# Shaping a minibinder against a Dendrobium dioxygenase

The target is an Fe2OG dioxygenase domain-containing protein from Dendrobium, possibly just one domain of it.

Target sequence: MISKSLGLEFEKLYDIFKGGIQYFRFNYYPPCPSPEKVFGLCPHSDPVGLTILLQVNDLQGLQIRRKGRWLPVEVIPGAFIVNIGDIIEILCNGKYKSIVHRAVVNNEKERLSVAGFHSLNIGDLVGPIAEIVKGDELLYKSLQFEEYFKQVLASKLEGKTIIDHMKLDK

Starting 65-residue minibinder: MRFVIDNGKFLIIIDIHPYPDRDDDDDDDDDDDRDRDGDRVIQIDVFPVNPRLRRIIREVERALQ

This is the structural model for those sequences.
């Protein structure tokens, strides 16, 4: 998902993350002789609230999963890509789903990217917001952010593994 | 291979690893059967210093070793 308009709900959600923990990841993907045999980064969703990604050089490698297909995200020099992460899916009780994406590589050139991760704060609760649930069936657990973040740091980024543990049994 | 650097203003985690294989979903062979191409991904995570965040990160990193 390159862009998604959420209107007033997104503005409220963004305000939640504005004061939260922010950290950065620099990714270097060297040329690979057999790019068809590997991923640069396995398919996964981000376990944060929002990811803001800069594709540093002009080499395409980011793909998103939509309706059973992998779609390349076009490189626009200087543009940022905004991905919705797992925390937003949880806060919204599944109204918006986190985006599954992957990185691919090529055999000729390296690729560089910088991700800014925007999360909640220590002391916050990761769980559905009552005003959004409004009597609907509760679909996710609630967990203190510190405990959630420990799970994130200890886990491999693979599929939707972390958020699946947050789902209520049905 | 992971390295943790704490310079007083940032906590930095450097991770250097081979590219993950596609289609290797049922094989737990430990290392010598992997189709390695030699080059490695470098990921550098940069956290601004926060005493509670530093403690959490170090606890997790210690447990993973």
């Amino acid at each position: 998902m390159i862009s998604k308009s959420l209107g007033l709900e997104f503005e409220k959600l963004y305000d939640i993350f504005k004061g939260g923990i922010q950290y950065f990841r620099f990714n270097y993907y060297p040329p690979c002789p057999s790019p068809e045999k590997v991923f640069g980064l396995c398919p996964h969703s981000d376990p944060v609230g929002l990811t803001i990604l800069l594709q540093v050089n002009d080499l395409q490698g980011l793909q998103i999963r939509r309706k059973g297909r992998w779609l390349p995200v076009e490189v626009i020099p200087g543009a940022f890509i905004v991905n919705i992460g797992d925390i937003i899916e949880i806060l919204c009780n599944g109204k918006y789903k986190s985006i599954v994406h992957r990185a691919v590589v090529n055999n000729e050139k390296e690729r560089l990217s910088v991700a800014g991760f925007h999360s909640l704060n220590i002391g916050d609760l990761v769980g559905p917001i009552a005003e959004i649930v409004k009597g609907d069936e509760l679909l996710y657990k609630s967990l203190q952010f510190e405990e959630y973040f420990k799970q994130v740091l200890a886990s491999k980024l693979e599929g939707k593994t972390i958020i699946d543990h947050m789902k209520l049994d049905k | 291979m992971r390295f943790v650097i704490d310079n007083g203003k940032f906590l930095i985690i450097i991770d250097i690893h081979p590219y993950p294989d596609r289609d290797d979903d049922d094989d737990d062979d430990d290392d010598d059967d992997r189709d390695r191409d030699g080059d490695r991904v470098i990921q550098i995570d940069v956290f601004p210093v926060n005493p509670r965040l530093r403690r959490i990160i170090r606890e997790v990193e210690r447990a993973l070793q």

Every structure and binding outcome here comes from computation, and none has been measured.

## The third strand and the helix

Does I44A/F47Y/I56R raise, lower or preserve the starting binder's predicted binding?

It lowers it sharply, and the candidate cannot be placed reliably on the target. In the starting design, strand residues I44 and F47 rest on target F26 and Y23, while helix residue I56 lies against target I122, E146 and K150. Alanine removes nonpolar bulk, tyrosine adds a hydroxyl, and arginine brings positive charge near that lysine, so any of them could be responsible. The starting design remains the parent, the best so far, on which each candidate is built.

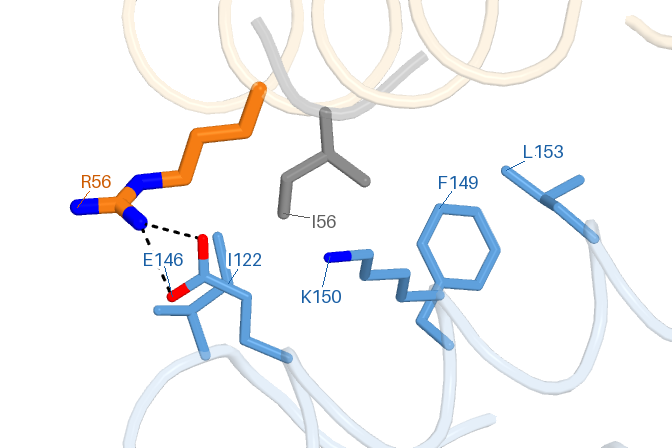
Binder I56R near target I122, E146, F149, K150 and L153, with the old side chain gray, the new one orange and the target's residues blue. Dashes in these pictures mark polar contacts in a single prediction; the description keeps to bonds found in a majority of the models.

If we make N50Q/L53Y, do we lose predicted affinity?

Yes, it falls, and both mutations are dropped. Binder L53 sits against target I21 and F149. Tyrosine keeps these, reaches target I122 and F145, and hydrogen-bonds to N121 and the I122 backbone. However, binder E59 loses its salt bridge to target K150, and Q50 gives up the asparagine's faint touch on target I122. The large ring may shift the helix, but its extra contacts do not add up to a better design.

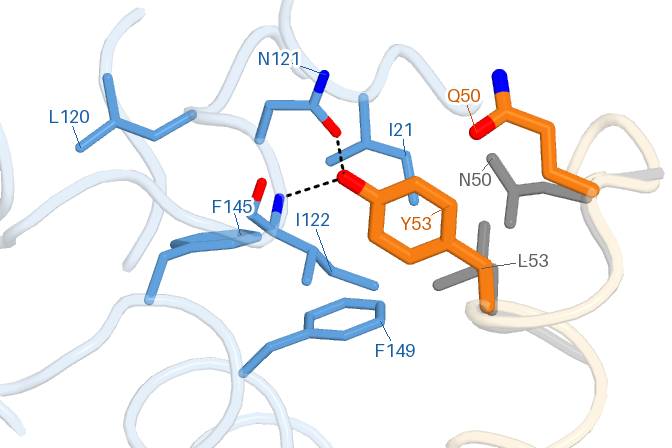
Binder L53Y and N50Q near target I21, N121, I122, F145 and F149.

## Along the paired strands

Does D25P/V41L weaken the binder's modelled hold on the target?

No, the hold becomes firmer, and this candidate becomes the parent. Binder V41 touches target Y29, and the longer leucine also reaches the target's own L41. Binder Y19 picks up target F39 as well. Fuller nonpolar packing is a plausible cause, though proline at binder position 25, which stays clear of the target, could help by stiffening its loop.

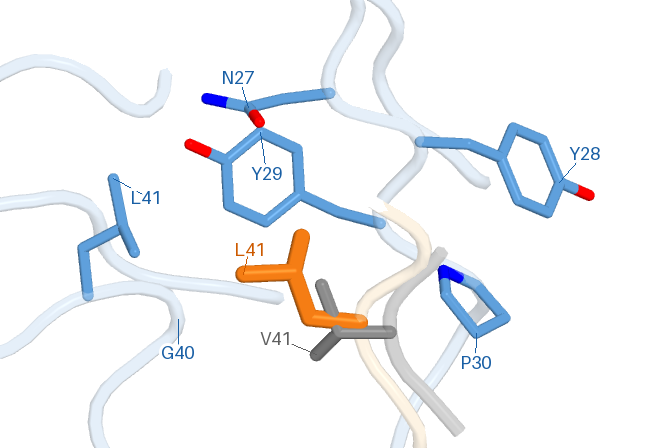
Binder V41L near target Y28, Y29, P30 and L41.

Say we engineer D26G/D45T into the binder: is the prediction a gain, a loss or no real change?

No real change, so the parent stays. Binder D45 forms a salt bridge with target R25. Threonine replaces it with a hydrogen bond and leans on target Y23, while binder Q43 and P48 settle against target R25 and Y23, respectively. The trade appears roughly even. Binder position 26 has no lasting contact in either form.

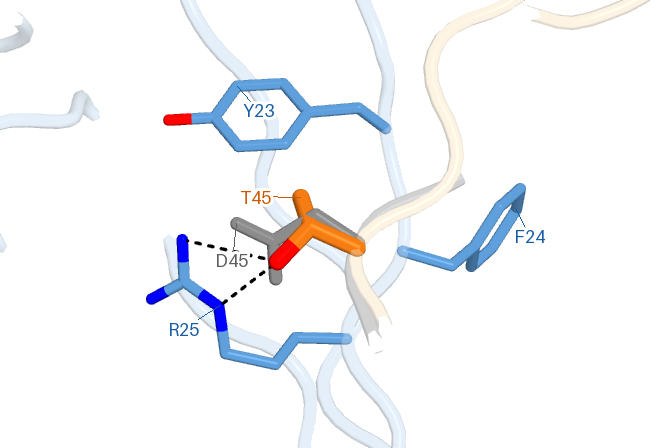
Binder D45T beside target Y23, F24 and R25.

Is R36M/L41V expected to raise, lower or preserve binding?

It lowers predicted binding and is discarded. Back at valine, binder position 41 keeps target Y29 but no longer reaches target L41, and binder Y19 lets go of target F39. This reverses the earlier packing gains and supports a role for leucine. Still, binder R36 grazes target V38 and methionine does not, so that mutation may contribute.

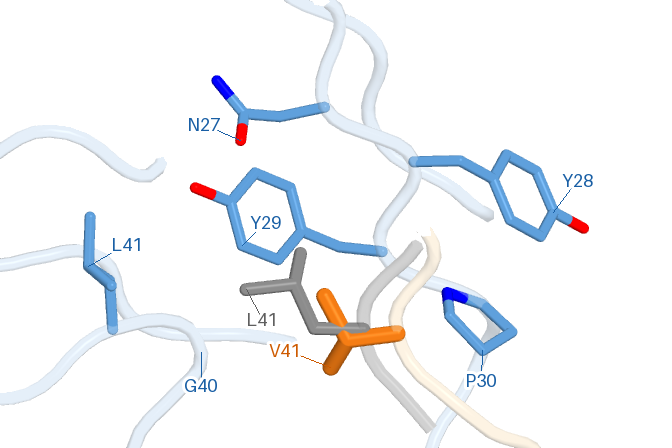
Binder L41V near target Y28, Y29, P30 and L41.

Do we lose computed affinity with D45T/L64Q?

No, it stays about level, and the parent is unchanged. Binder T45 again exchanges the salt bridge for a hydrogen bond to target R25 and contact with Y23. At the end of the binder's helix, L64 rests on target L157, whereas glutamine hydrogen-bonds to the backbone of target A154. This edge of the interface seems to accept either chemistry.

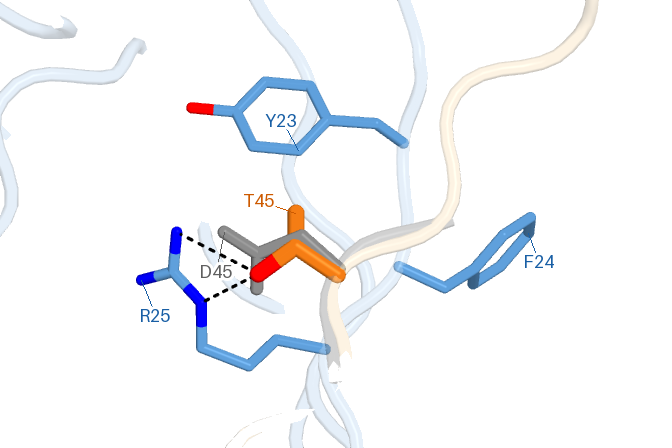
Binder D45T with target Y23, F24 and R25.

Might D45T/L53E loosen the predicted hold?

No, it tightens it, and both mutations pass into the new parent. Binder T45 behaves as before. Glutamate at binder position 53 keeps target I21 and exchanges F149 for I122, presumably using the nonpolar stem of its side chain. Binder F47 now reaches target L153, and binder Q43 and P48 again meet target R25 and Y23.

Since D45T brings no gain in its other pairings, L53E or the combination is the likely source. The salt bridge from binder E59 to target K150 disappears here too, so it seems dispensable.

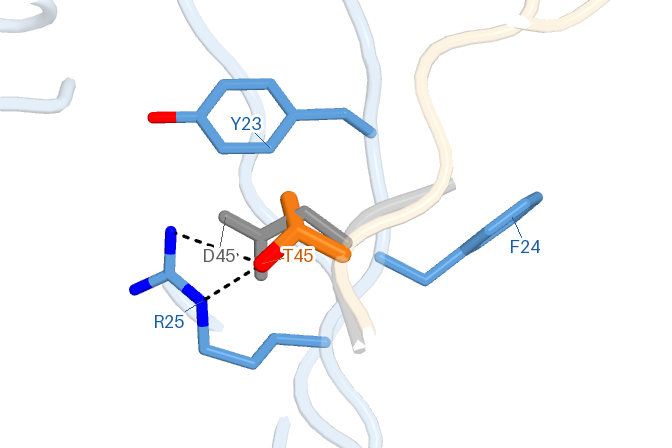
Binder D45T next to target Y23, F24 and R25.

Suppose we build in I44F/V46D/F47E: gain, loss or little change in modelled binding?

A large loss, with no dependable bound arrangement, so the parent stands. Binder I44 and V46 pair through their backbones with target F26 and F24, and both side chains lie on F26. Binder F47 covers target Y23 and L153. Acids on this nonpolar surface would be costly to strip of water, and phenylalanine at 44 may crowd it, but the effects cannot be separated.

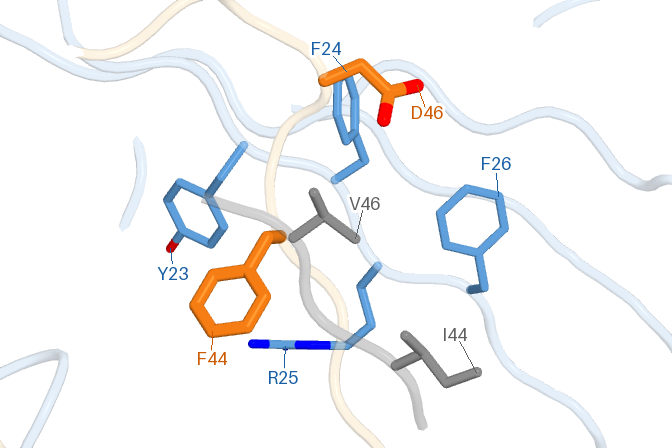
Binder I44F and V46D, laid onto the parent's pose, near target Y23, F24, R25 and F26.

## The long loop and its neighbours

Does D26G/R58L raise, lower or preserve computed binding?

It roughly preserves it and is not carried forward. Neither binder position, 26 in the loop or 58 in the helix, has a persistent target contact before or after, which probably explains the indifference.

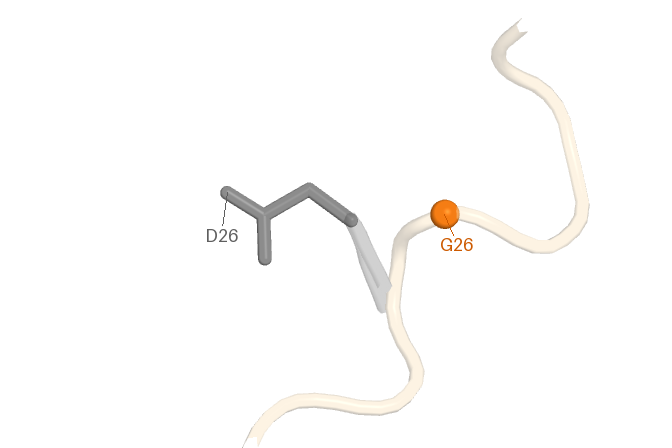
Binder D26G, with the parent laid onto the new pose and no target residue close enough to draw.

If we make R22D/F47M, does predicted affinity suffer?

Yes, it falls steeply, and the candidate is set aside. Binder R22 lies along target E36 to F39 and hydrogen-bonds to the backbones of E36, K37 and V38. Aspartate removes a like-charge pairing with target R102, but loses E36 altogether and keeps only the backbone-to-backbone bond with K37. Binder M47 retains target Y23 without L153, and binder V46 slips off target F26. Shorter reach at 22 and the missing ring at 47 are both plausible costs.

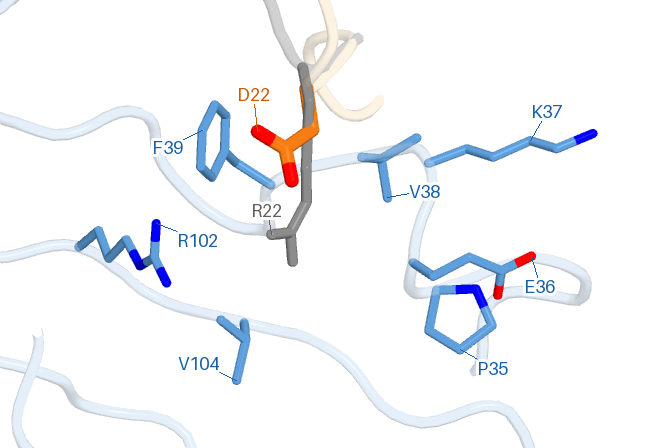
Binder R22D near target E36, K37, V38, F39 and R102.

Does R22Q/D39K/F47A reduce how well the binder is predicted to hold on?

Yes, greatly, and the parent is retained. Binder Q22 preserves the arginine's hydrogen bonds to target E36, K37 and V38, and binder K39 settles on target P30, which aspartate only skims. Binder A47, however, scarcely reaches target Y23 and loses L153. The helix contacts rearrange, with binder I57 leaving target F149 and meeting I21. With the loop largely intact, suspicion falls on the missing phenylalanine, though it is not tested alone.

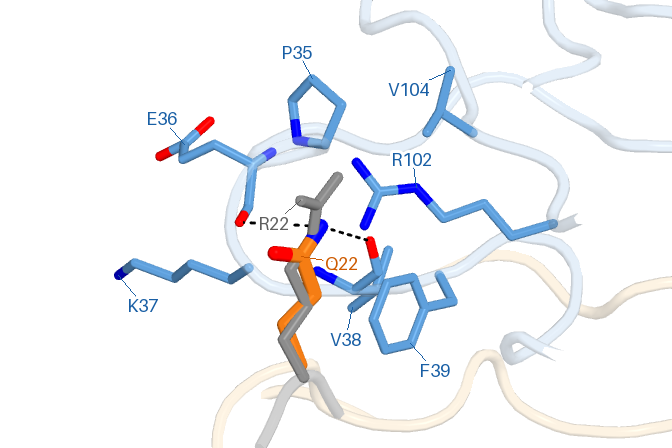
Binder R22Q near target E36, K37, V38, F39 and R102.

Say we introduce D23R/I44P/E61D: what is the forecast for binding?

A heavy predicted loss, with no trustworthy placement on the target, so nothing is kept. In the parent, binder D23 has no regular contact and E61 only brushes target L153. Binder I44 shares backbone hydrogen bonds with target F26. Proline has no amide hydrogen to donate and fits poorly within a strand, making it the likeliest cause.

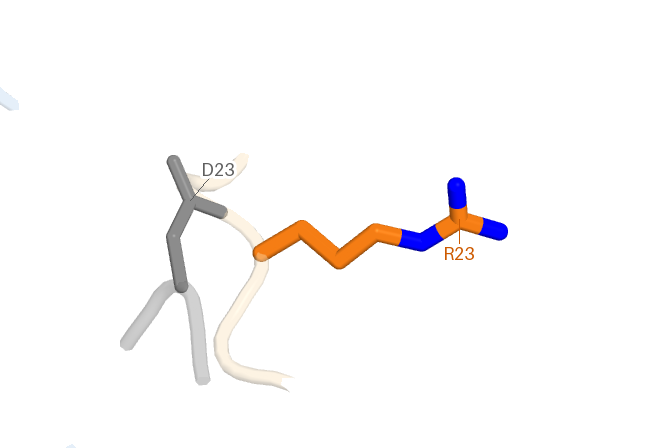
Binder D23R, laid onto the parent's pose, with no target residue close enough to draw.

Would P20G/D39N/I42A raise, lower or preserve predicted binding?

It preserves it, more or less, and the parent stays. Binder G20 loses proline's packing on target F39 and C42 but keeps the backbone bond to F39. Binder A42, like isoleucine, pairs with and touches target Y28. Binder N39 gains firmer contact with target P30 and a hydrogen bond to the P31 backbone. The backbone may matter most at 20 and 42, or the gain at 39 may offset their losses.

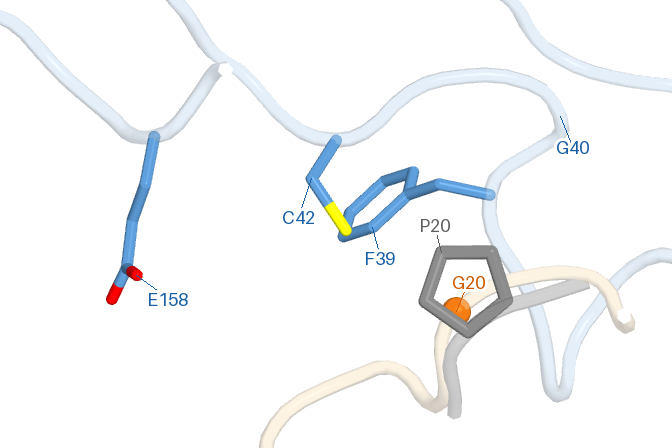
Binder P20G near target F39, G40 and C42.

## The flanks of the interface

If we make Y19F/I56L/V60R, is affinity expected to drop?

Yes, by a wide margin, and none of these is adopted. Binder F19 keeps tyrosine's broad packing, including target Y29, V38 and V105, but lacks the hydroxyl that bonds to the target P30 backbone. Binder L56 exchanges target K150 for F145. Binder V60 nestles against target K150, L153 and A154, while arginine there only grazes F149. Binder F47 and I57 also lose target L153. A long, charged side chain may unseat the helix, although the lost hydrogen bond could matter too.

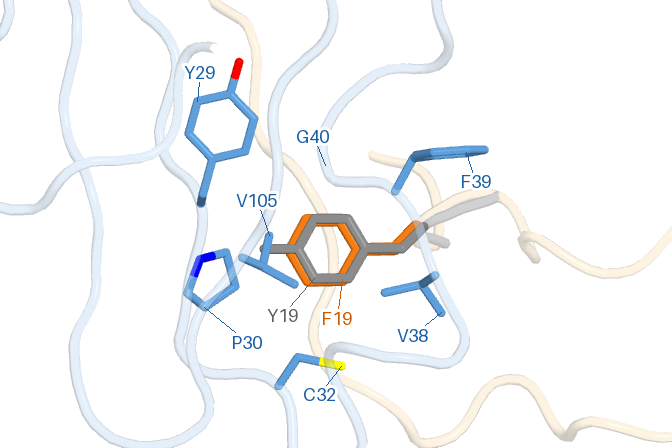
Binder Y19F among target Y29, P30, C32, V38, F39 and V105.

Does N7L/D39P/R40K weaken the computed hold?

No, the hold strengthens, and this candidate takes over as parent. Binder D39 only skims target P30, P31, C32 and P33, whereas proline packs against that whole stretch. A rigid, nonpolar ring plausibly suits this proline-rich loop. Binder L7 stays clear of the target and K40 remains marginal, so D39P is the leading explanation, without being isolated. Binder F47 also gains target F149, while binder V46 loses its packing on target F26, which therefore seems inessential.

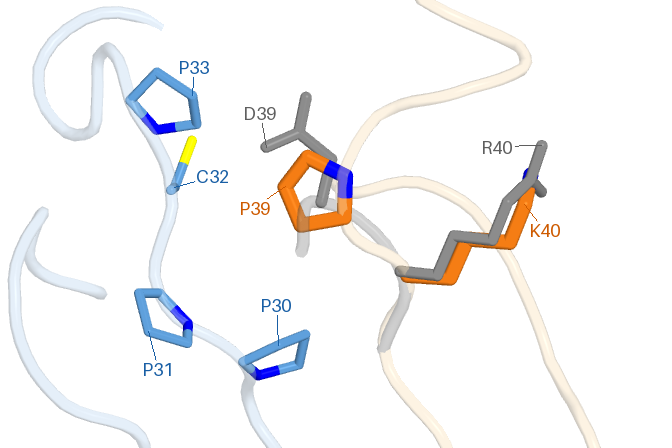
Binder D39P and R40K near target P30, P31, C32 and P33.

Say we engineer in I44L/E53R/I57L: gain, loss or no real change in expected binding?

A large predicted loss, so the parent stands. Binder L44 keeps isoleucine's contacts with target F26. Binder R53 retains target I21 but loses I122, and L57 moves from target F149 and L153 to I21. Binder F47 loses target L153, and binder R52 loses its salt bridge with target E146. The helix appears to sit differently, perhaps because of the reversed charge, the altered branching or both.

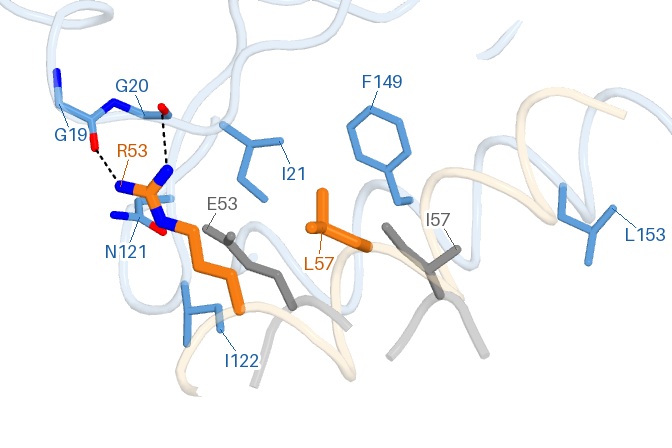
Binder E53R and I57L near target I21, I122, F149 and L153.

## What this target wants

The best design carries N7L/D25P/D39P/R40K/V41L/D45T/L53E. Its interface is modelled with confidence, and its predicted binding is far better than the starting design's.

Final sequence: MRFVIDLGKFLIIIDIHPYPDRDDPDDDDDDDDRDRDGPKLIQITVFPVNPRERRIIREVERALQ

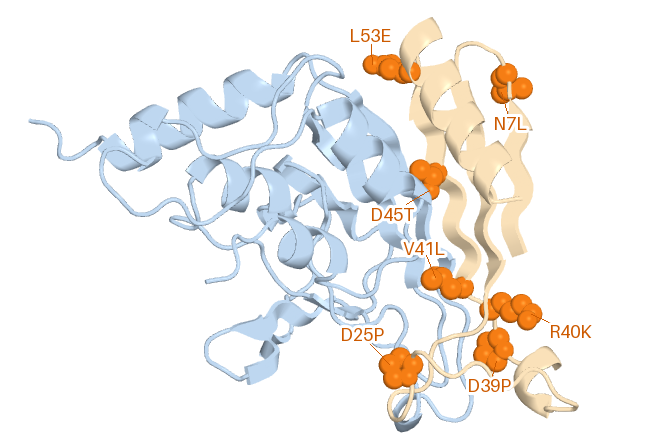
The whole final complex, with the target pale blue, the binder pale orange and the side chains that differ from the start as orange spheres.

The predictions favor a binder strand whose positions 42, 44 and 46 pair with target Y28, F26 and F24. They favor isoleucine at 44 and phenylalanine at 47, where the ring links target Y23 to F149 and L153. Every candidate altering either does much worse, though always alongside other mutations. Binder position 45 accepts aspartate or threonine opposite target R25.

In the binder's loop and at the start of the strand, the favored residues are Y19 with its ring and hydroxyl, a long hydrogen-bond donor such as R22, proline at 39 against target P30 to P33, and leucine at 41 against target Y29 and L41.

On the binder's helix, the predictions favor compact, branched, nonpolar I56, I57 and V60 against the target helix bearing F149 and L153, with glutamate at 53 and R52 paired with target E146.

They argue against proline within the paired strand, acids at binder positions 46 and 47, tyrosine at 53, and arginine at 53, 56 or 60. Each of these cautions comes from a combination of mutations, so it applies less certainly to any one alone.